Editing a minibinder against a JAB domain-containing protein

The target was a JAB domain-containing protein from Thermaceae.

Target sequence: MALVFQRAGEGRFKVRTHALERMLAYRQDSRRKLEGGGLLLGRFILDSPDVVLDAVSTPMPGDLRERHRFVRSQAHQRVVDAAWWASGGTRVYLGEWHTHPEPVSSPSDEDVGSWRRHLADPRIYGEALFFIVVGTRVLRAWEGVRSDGSTVKIGEVRL

Starting binder sequence: QLTPPQKAFLFFLHLKRMVREGASKEEMLEALKEFKKVIEELGGDERYVRSVDFLKNEVEEYFKR

Here is the predicted structure of the unmutated complex.
């Protein structure tokens, strides 16, 4: 397990090494690199409040990618569906990740707006949602509060 | 309308709640039988049959501990 964050309430948010490495591959550590992002995929645990981030989707053909903007294409939904099917319904959508070209990034107004929409979406049934921003020097994680659409920073890691 | 993957996940969340509330192995296996009936009414799609089998295995492993 590469990273472990304490959840806002009970339990831990555990990031597997493979998922972390996939996100870090898109770190904007040169001025020509474009913003990357994708979906977080993982598991709730039957007898624990822990959540495991198993995998992520990453930039795909058809995505909008600019220095400061990333908009996912429909191809990411197909990745979520495939993971769902292959796992027998246990690997689910856990939230989103994206990169920023700054060393330490606060979420933008667009980021917060997008997160609030996902937290309010009645078609998302998970007990929790998580959001990861990968800056050039610091990765930060948030947990979403589904009742009011707010987010709580649960930690950060120097890269 | 709920998609079949959404039904399977909601059922997992129900089982997770049952564990928190101290449900017996018998109670949890009975809940799985009811879910299996729902899957059969949906035409027995292999994707959801696997979901039922996976969850049954998770319940059985939990009670072995």
């Amino acid at each position: 397990m590469a990273l472990v964050f304490q959840r806002a309430g009970e339990g831990r948010f555990k990031v597997r090494t493979h998922a972390l490495e996939r996100m870090l591959a898109y770190r904007q550590d040169s001025r020509r690199k474009l913003e990357g992002g994708g979906l977080l995929l993982g598991r709730f645990i039957l007898d624990s409040p822990d959540v495991v981030l198993d995998a992520v989707s990453t930039p795909m053909p058809g995505d909008l990618r600019e220095r400061h903007r990333f908009v996912r294409s429909q191809a990411h939904q197909r990745v979520v569906d495939a993971a769902w099917w292959a796992s027998g319904g246990t690997r689910v959508y856990l939230g989103e990740w994206h990169t920023h070209p700054e060393p330490v990034s606060s979420p933008s107004d667009e980021d917060v707006g997008s997160w609030r929409r996902h937290l309010a979406d009645p078609r998302i049934y998970g007990e929790a949602l998580f959001f990861i921003v990968v800056g050039t020097r610091v990765l930060r994680a948030w947990e979403g509060v589904r009742s009011d659409g707010s987010t709580v920073k649960i930690g950060e890691v120097r890269l | 309308q709920l998609t079949p993957p959404q039904k399977a996940f909601l059922f997992f969340l129900h089982l997770k709640r049952m564990v928190r509330e101290g449900a017996s192995k018998e109670e949890m296996l009975e809940a799985l039988k009811e879910f299996k009936k729902v899957i059969e009414e949906l035409g027995g799609d292999e994707r959801y049959v696997r979901s039922v089998d996976f969850l049954k295995n998770e319940v059985e492993e939990y009670f072995k501990r």

All structures and binding effects described here came from computation, not from experiment.

The first variant changed binder Leu13 to Phe, Arg50 to Trp and Tyr62 to His. The original residues lay against target Glu127, Trp85 and Asp47, respectively. Together, the edits were predicted to be damaging. Phe13 reached target Phe44 and Gly126, and His62 hydrogen-bonded to target Asp47, but Trp50 lost target Trp85 and binder Leu2 lost target Tyr125. The losses may have outweighed the gains.

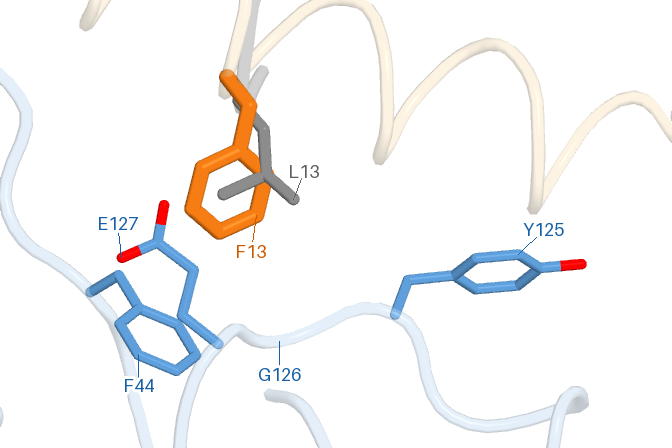
Leu13 to Phe beside target Phe44, Tyr125, Gly126 and Glu127, with the old side chain gray, the new one orange and target residues blue. These views use one predicted model apiece and draw its polar contacts as dashes; the discussion ignores those that don't recur across predictions.

Binder Leu15, which grazed target Leu46 from helix 1, was next changed to Phe. Predicted affinity decreased. The ring made the same marginal contact, leaving the decline unexplained.

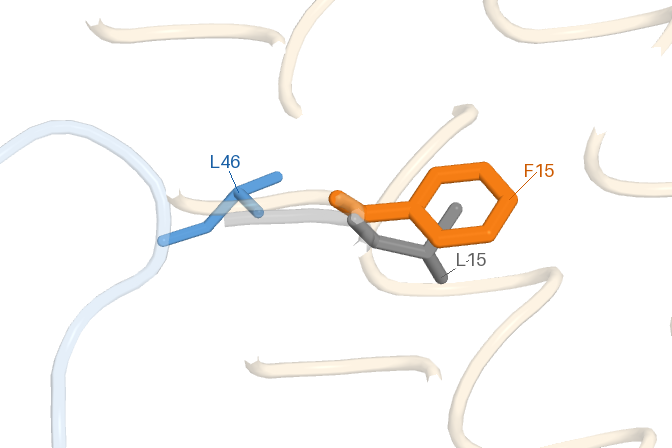
Leu15 to Phe beside target Leu46.

Another variant combined Phe9 to Gln, Phe12 to Tyr and Val59 to Ala. On the target, Phe9 rested against Phe44, Val92, Tyr125 and Gly126, Phe12 covered Phe44, Ile45 and Leu46, and Val59 brushed Leu46. The predicted effect was strongly negative, and no reliable binding arrangement emerged. Bringing polar groups onto this largely hydrophobic surface may have cost hydration without supplying replacement hydrogen bonds.

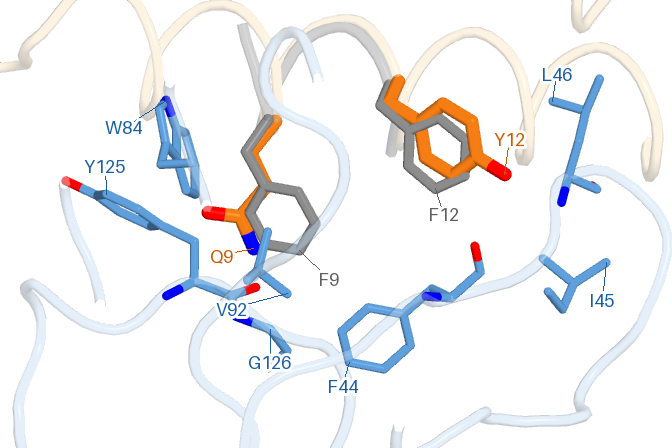
Phe9 to Gln and Phe12 to Tyr, overlaid on the parent's pose near target Phe44, Ile45, Leu46, Val92 and Tyr125.

Gln6 to Arg, Lys16 to Glu and Arg47 to Trp followed. Gln6 touched target Tyr125 and Arg47 touched target Trp85, while Lys16 lay along target Leu46 and hydrogen-bonded to the backbone of target Ile45 and Ser48. The combination was expected to reduce affinity sharply. The binder's placement became uncertain. Glutamate cannot donate hydrogen bonds to backbone carbonyls as lysine can, a plausible cause that was not isolated.

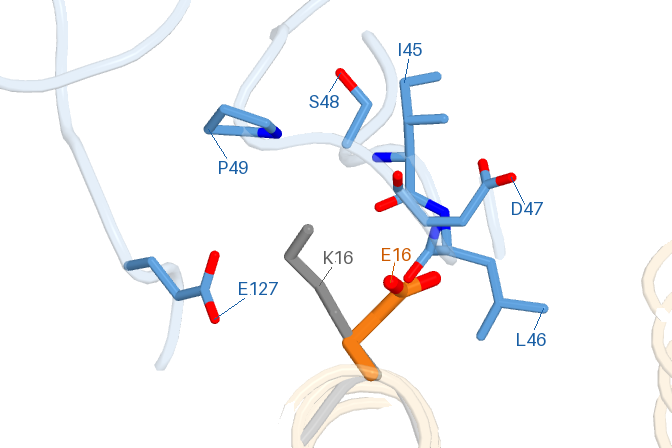
Lys16 to Glu, overlaid on the parent's pose near target Ile45, Leu46, Ser48 and Glu127.

The next edits were Leu2 to Ile, Leu13 to Glu and Arg47 to Ala, at positions contacting target Tyr125, Glu127 and Trp85, respectively. They were predicted to destabilize the complex severely. Without a dependable model, one can only suspect that Glu13 repelled target Glu127, or that alanine left target Trp85 uncovered.

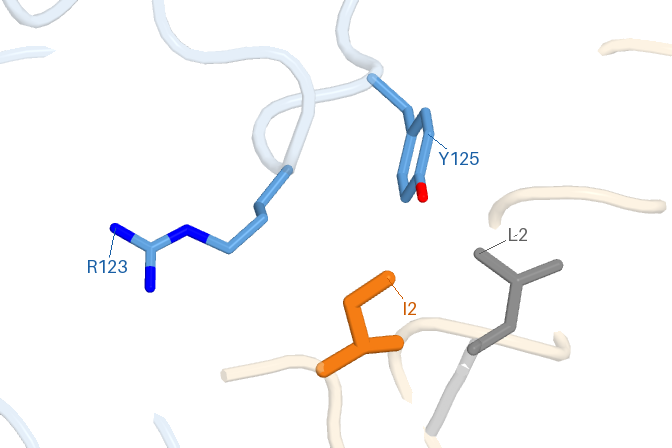
Leu2 to Ile, overlaid on the parent's pose near target Arg123 and Tyr125.

Leu2 to Ala was then paired with Phe9 to Tyr and Arg20 to Met. Leu2 met target Tyr125, Phe9 occupied the patch around target Phe44 and Val92, and Arg20 skimmed target Glu127. Predicted affinity fell steeply, and the binder found no convincing position. A partly buried hydroxyl, a shortened leucine and a lost positive charge could each have contributed.

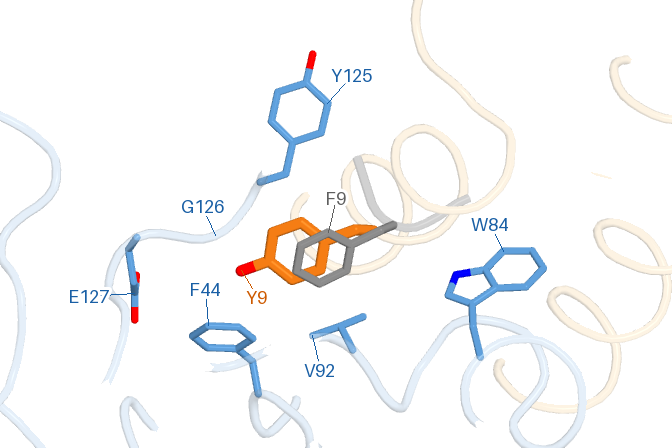
Phe9 to Tyr near target Phe44, Val92, Tyr125 and Gly126.

On its own, binder Leu10, a neighbor of target Tyr125, was changed to Lys. This edit was predicted to be tolerated, though the parent sequence stayed in place. Lysine kept the contact, probably because its hydrocarbon stem can lie on a ring while its charge remains in water.

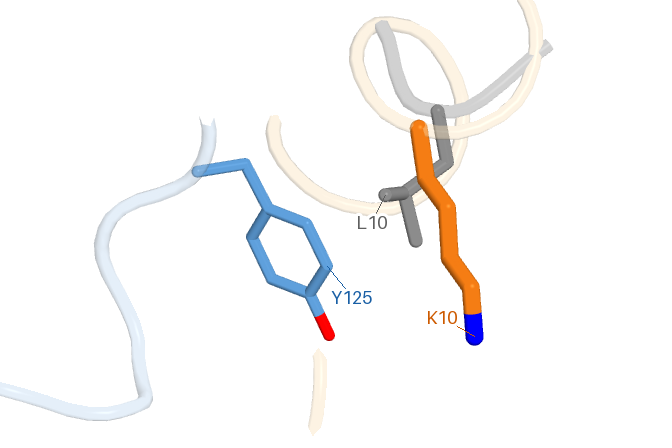
Leu10 to Lys beside target Tyr125.

A further variant carried Phe9 to Leu, Leu10 to Ala and Lys64 to Ser. Phe9 sat on the target's Phe44 patch, Leu10 touched target Tyr125, and Lys64 had no lasting partner. The predicted effect was neutral, and the edits were not kept. Leu9 still reached target Phe44, Val92 and Tyr125, and Ala10 still touched that tyrosine. Position 9 apparently did not require an aromatic ring.

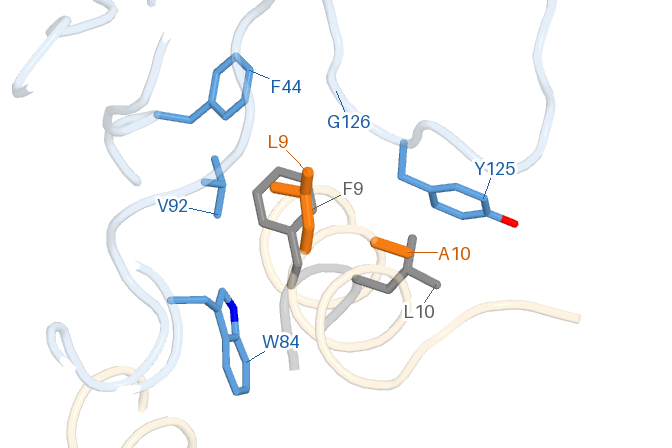
Phe9 to Leu and Leu10 to Ala near target Phe44, Val92 and Tyr125.

Phe9 to Leu and Leu10 to Lys, on that same target surface, were then combined with Tyr48 to Phe, at a helix 3 position lacking consistent target contact. This variant was predicted to be advantageous and became the parent sequence. Leu9 contacted target Phe44 and Val92, Lys10 retained target Tyr125, and Phe48 lightly touched target Trp84. Removing the hydroxyl may have suited that nonpolar neighbor, but this edit was never tested alone.

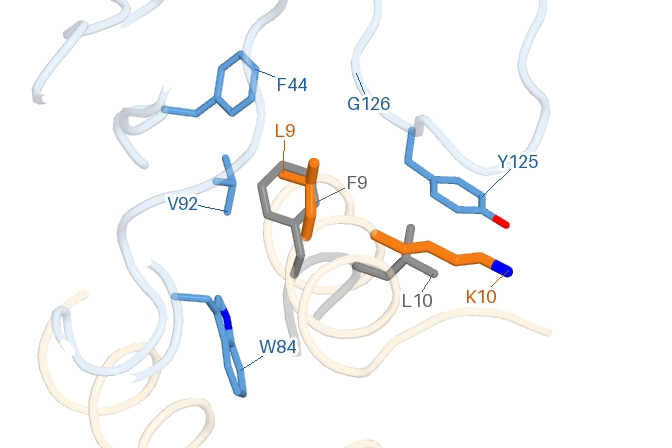
Phe9 to Leu and Leu10 to Lys near target Phe44, Val92 and Tyr125.

Binder Leu13, now resting on target Tyr125 and Gly126, was changed to Met. Predicted affinity was essentially unchanged, so the parent sequence stood. Methionine reached target Phe44, Gly126 and Glu127, and binder Arg20 formed a salt bridge with that glutamate. However, binder Leu9 lost target Phe44, so contacts seemed mostly to be redistributed.

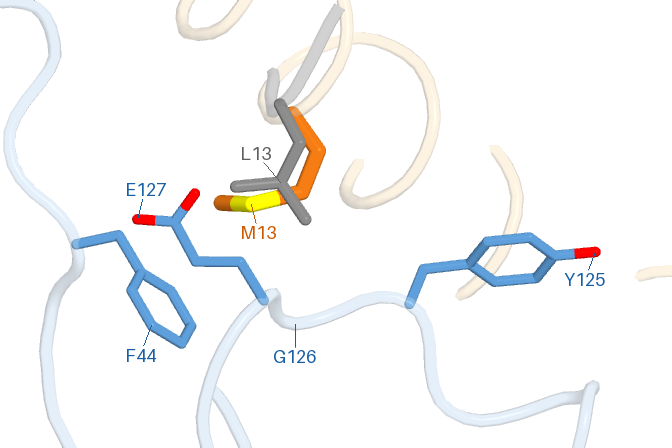
Leu13 to Met near target Phe44, Tyr125, Gly126 and Glu127.

Binder Arg47, lying against target Trp85, was changed to Lys. The edit was predicted to be tolerated but was not adopted. Lysine kept the charge and only brushed the tryptophan, suggesting that close packing here was dispensable.

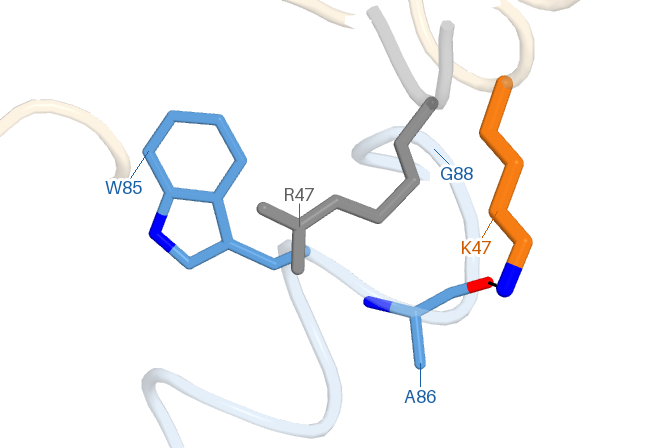
Arg47 to Lys near target Trp85, Ala86 and Gly88, with the parent overlaid on the new pose.

Next, binder Phe12, spanning target Phe44, Ile45 and Leu46, was changed to Ile. This single edit was predicted to be highly damaging, and no trustworthy complex was obtained. Hydrophobicity alone seemed insufficient: the shorter, branched side chain probably could not cover the surface as the flat ring had.

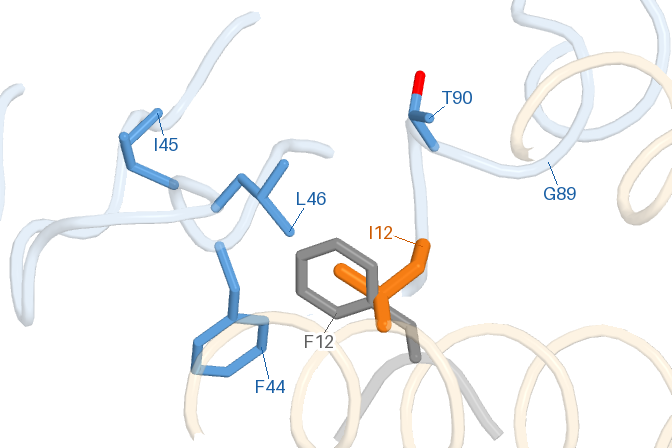
Phe12 to Ile near target Phe44, Ile45 and Leu46.

Leu13 to Met and Arg47 to Lys returned alongside Glu58 to Thr. Leu13 contacted target Tyr125 and Gly126, Arg47 met target Trp85, and Glu58 grazed target Leu46. The trio was expected to enhance affinity and was carried forward. Met13 lay against target Phe44, Gly126 and Glu127, Lys47 rested on target Trp85, and Thr58 remained marginal. Removing a negative charge near target Asp47 may have helped, although the gain could have depended on the combination.

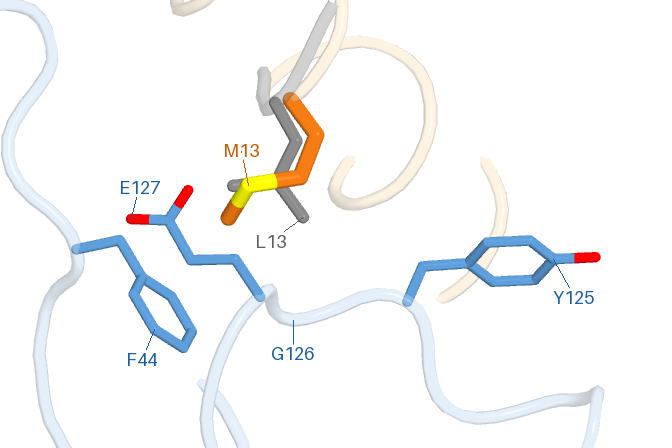
Leu13 to Met, in the combined variant, near target Phe44, Gly126 and Glu127.

The following variant introduced Leu2 to Ala, Leu9 to Phe and Lys47 to Arg. On the target, Leu2 contacted Arg123 and Tyr125, Leu9 the Phe44 patch, and Lys47 Trp85. The predicted effect was negative. Phe9 kept the same partners and Arg47 added a hydrogen bond to the backbone of target Trp85. However, Ala2 scarcely reached target Tyr125 and binder Lys16 lost a salt bridge with target Glu127, either of which might explain the decline.

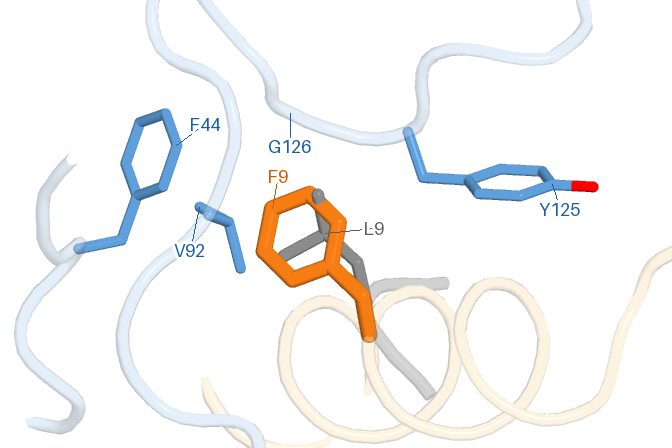
Leu9 to Phe near target Phe44, Val92, Tyr125 and Gly126.

Leu2 to Phe, Leu9 to Tyr and Lys16 to Arg were tried together. Leu2 and Leu9 both touched target Tyr125, while Lys16 engaged the backbone of target Ile45 and Ser48 and paired with target Glu127. Predicted affinity decreased greatly. Arg16 preserved those interactions but approached target Arg7, Phe2 lost target Arg123, and Tyr9 brought a hydroxyl onto the hydrophobic patch. Both charge repulsion and hydroxyl burial were plausible penalties.

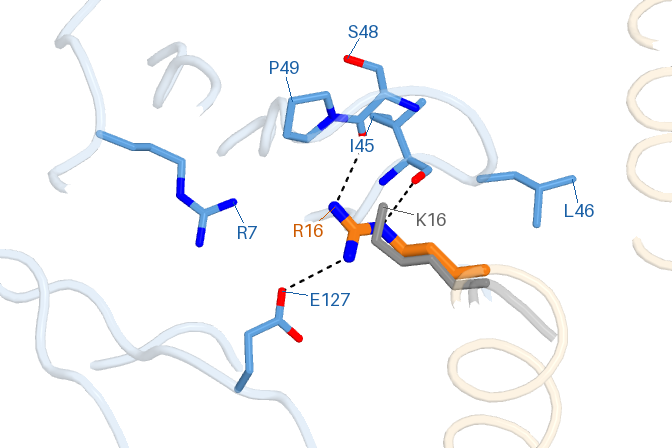
Lys16 to Arg near target Arg7, Ile45, Ser48 and Glu127.

Another set comprised Pro4 to Leu, Met13 to Lys and Tyr62 to Arg. On the target, Pro4 skimmed Trp84, Met13 contacted Phe44, Gly126 and Glu127, and Tyr62 covered Leu46 and Asp47. The variant was predicted to destabilize the complex substantially. Leu4 settled against target Trp84 and Trp85, but Lys13 and Arg62 made only glancing contacts. Positive charges near acidic residues apparently did not make up for lost packing.

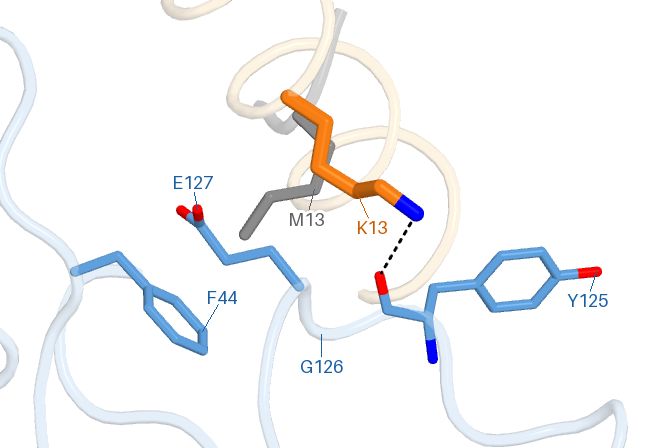
Met13 to Lys near target Phe44, Tyr125, Gly126 and Glu127.

Binder Ser51, touching target Trp84 from helix 3, was changed to Pro. This was expected to reduce affinity. Proline added contacts with target Gly88 and Gly89, but it lacks a backbone amide hydrogen and may have strained the helix.

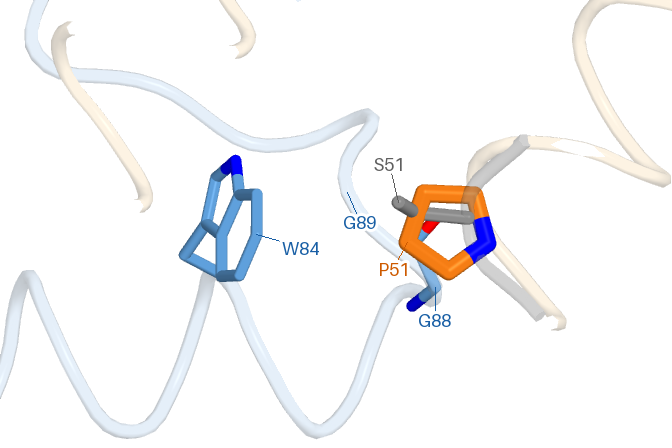
Ser51 to Pro near target Trp84, Gly88 and Gly89, with the parent overlaid on the new pose.

Binder Ile39, in helix 2 and without a persistent target contact, was changed to Met. Predicted affinity increased, and the edit was kept. Methionine just reached target Gly88 and Gly89, while binder Pro4 moved against target Trp84. So light a contact hardly explained the gain; the flexible side chain may have helped the helices settle.

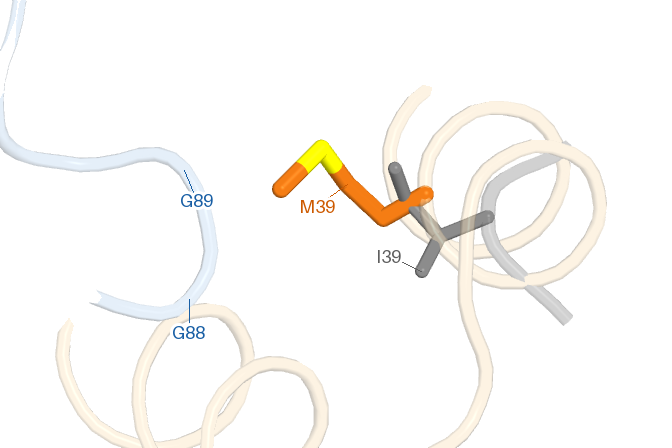
Ile39 to Met near target Gly88 and Gly89, with the parent overlaid on the new pose.

That variant was the best overall, with a confidently modelled interface and a large predicted improvement over the start. It carried Phe9 to Leu, Leu10 to Lys, Leu13 to Met, Ile39 to Met, Arg47 to Lys, Tyr48 to Phe and Glu58 to Thr.

Final binder sequence: QLTPPQKALKFFMHLKRMVREGASKEEMLEALKEFKKVMEELGGDEKFVRSVDFLKNTVEEYFKR

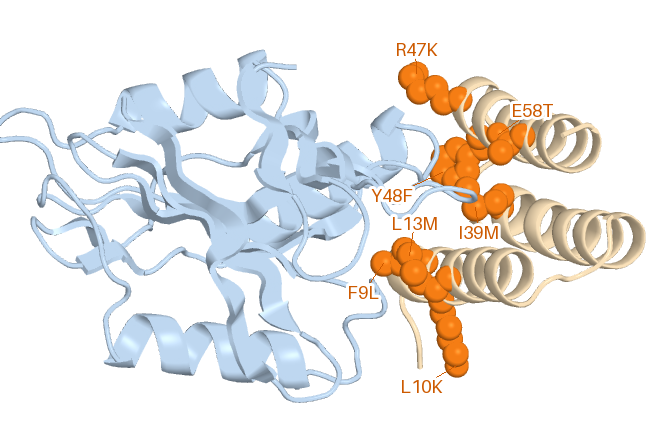
The final complex, with the target pale blue, the binder pale orange and side chains differing from the start as orange spheres.

For this target, the predictions favor a binder helix presenting Phe12 to target Phe44, Ile45 and Leu46, flanked by nonpolar side chains such as Leu9 and Met13. They favor Lys16 for reaching the target's backbone at Ile45 and Ser48 and pairing with its Glu127. At the edges, the favored design placed Leu2 on target Tyr125, Phe48 on target Trp84 and Trp85, and Thr58 and Tyr62 on target Asp47, with Met39 in support. Binder positions 10 and 47 allowed some variation.

The predictions argue most directly against Ile12, Phe15 and Pro51 in the binder. From combined edits, they also caution against polar groups at positions 9 and 12, charges at 13, and replacing Leu2, Lys16 or Tyr62.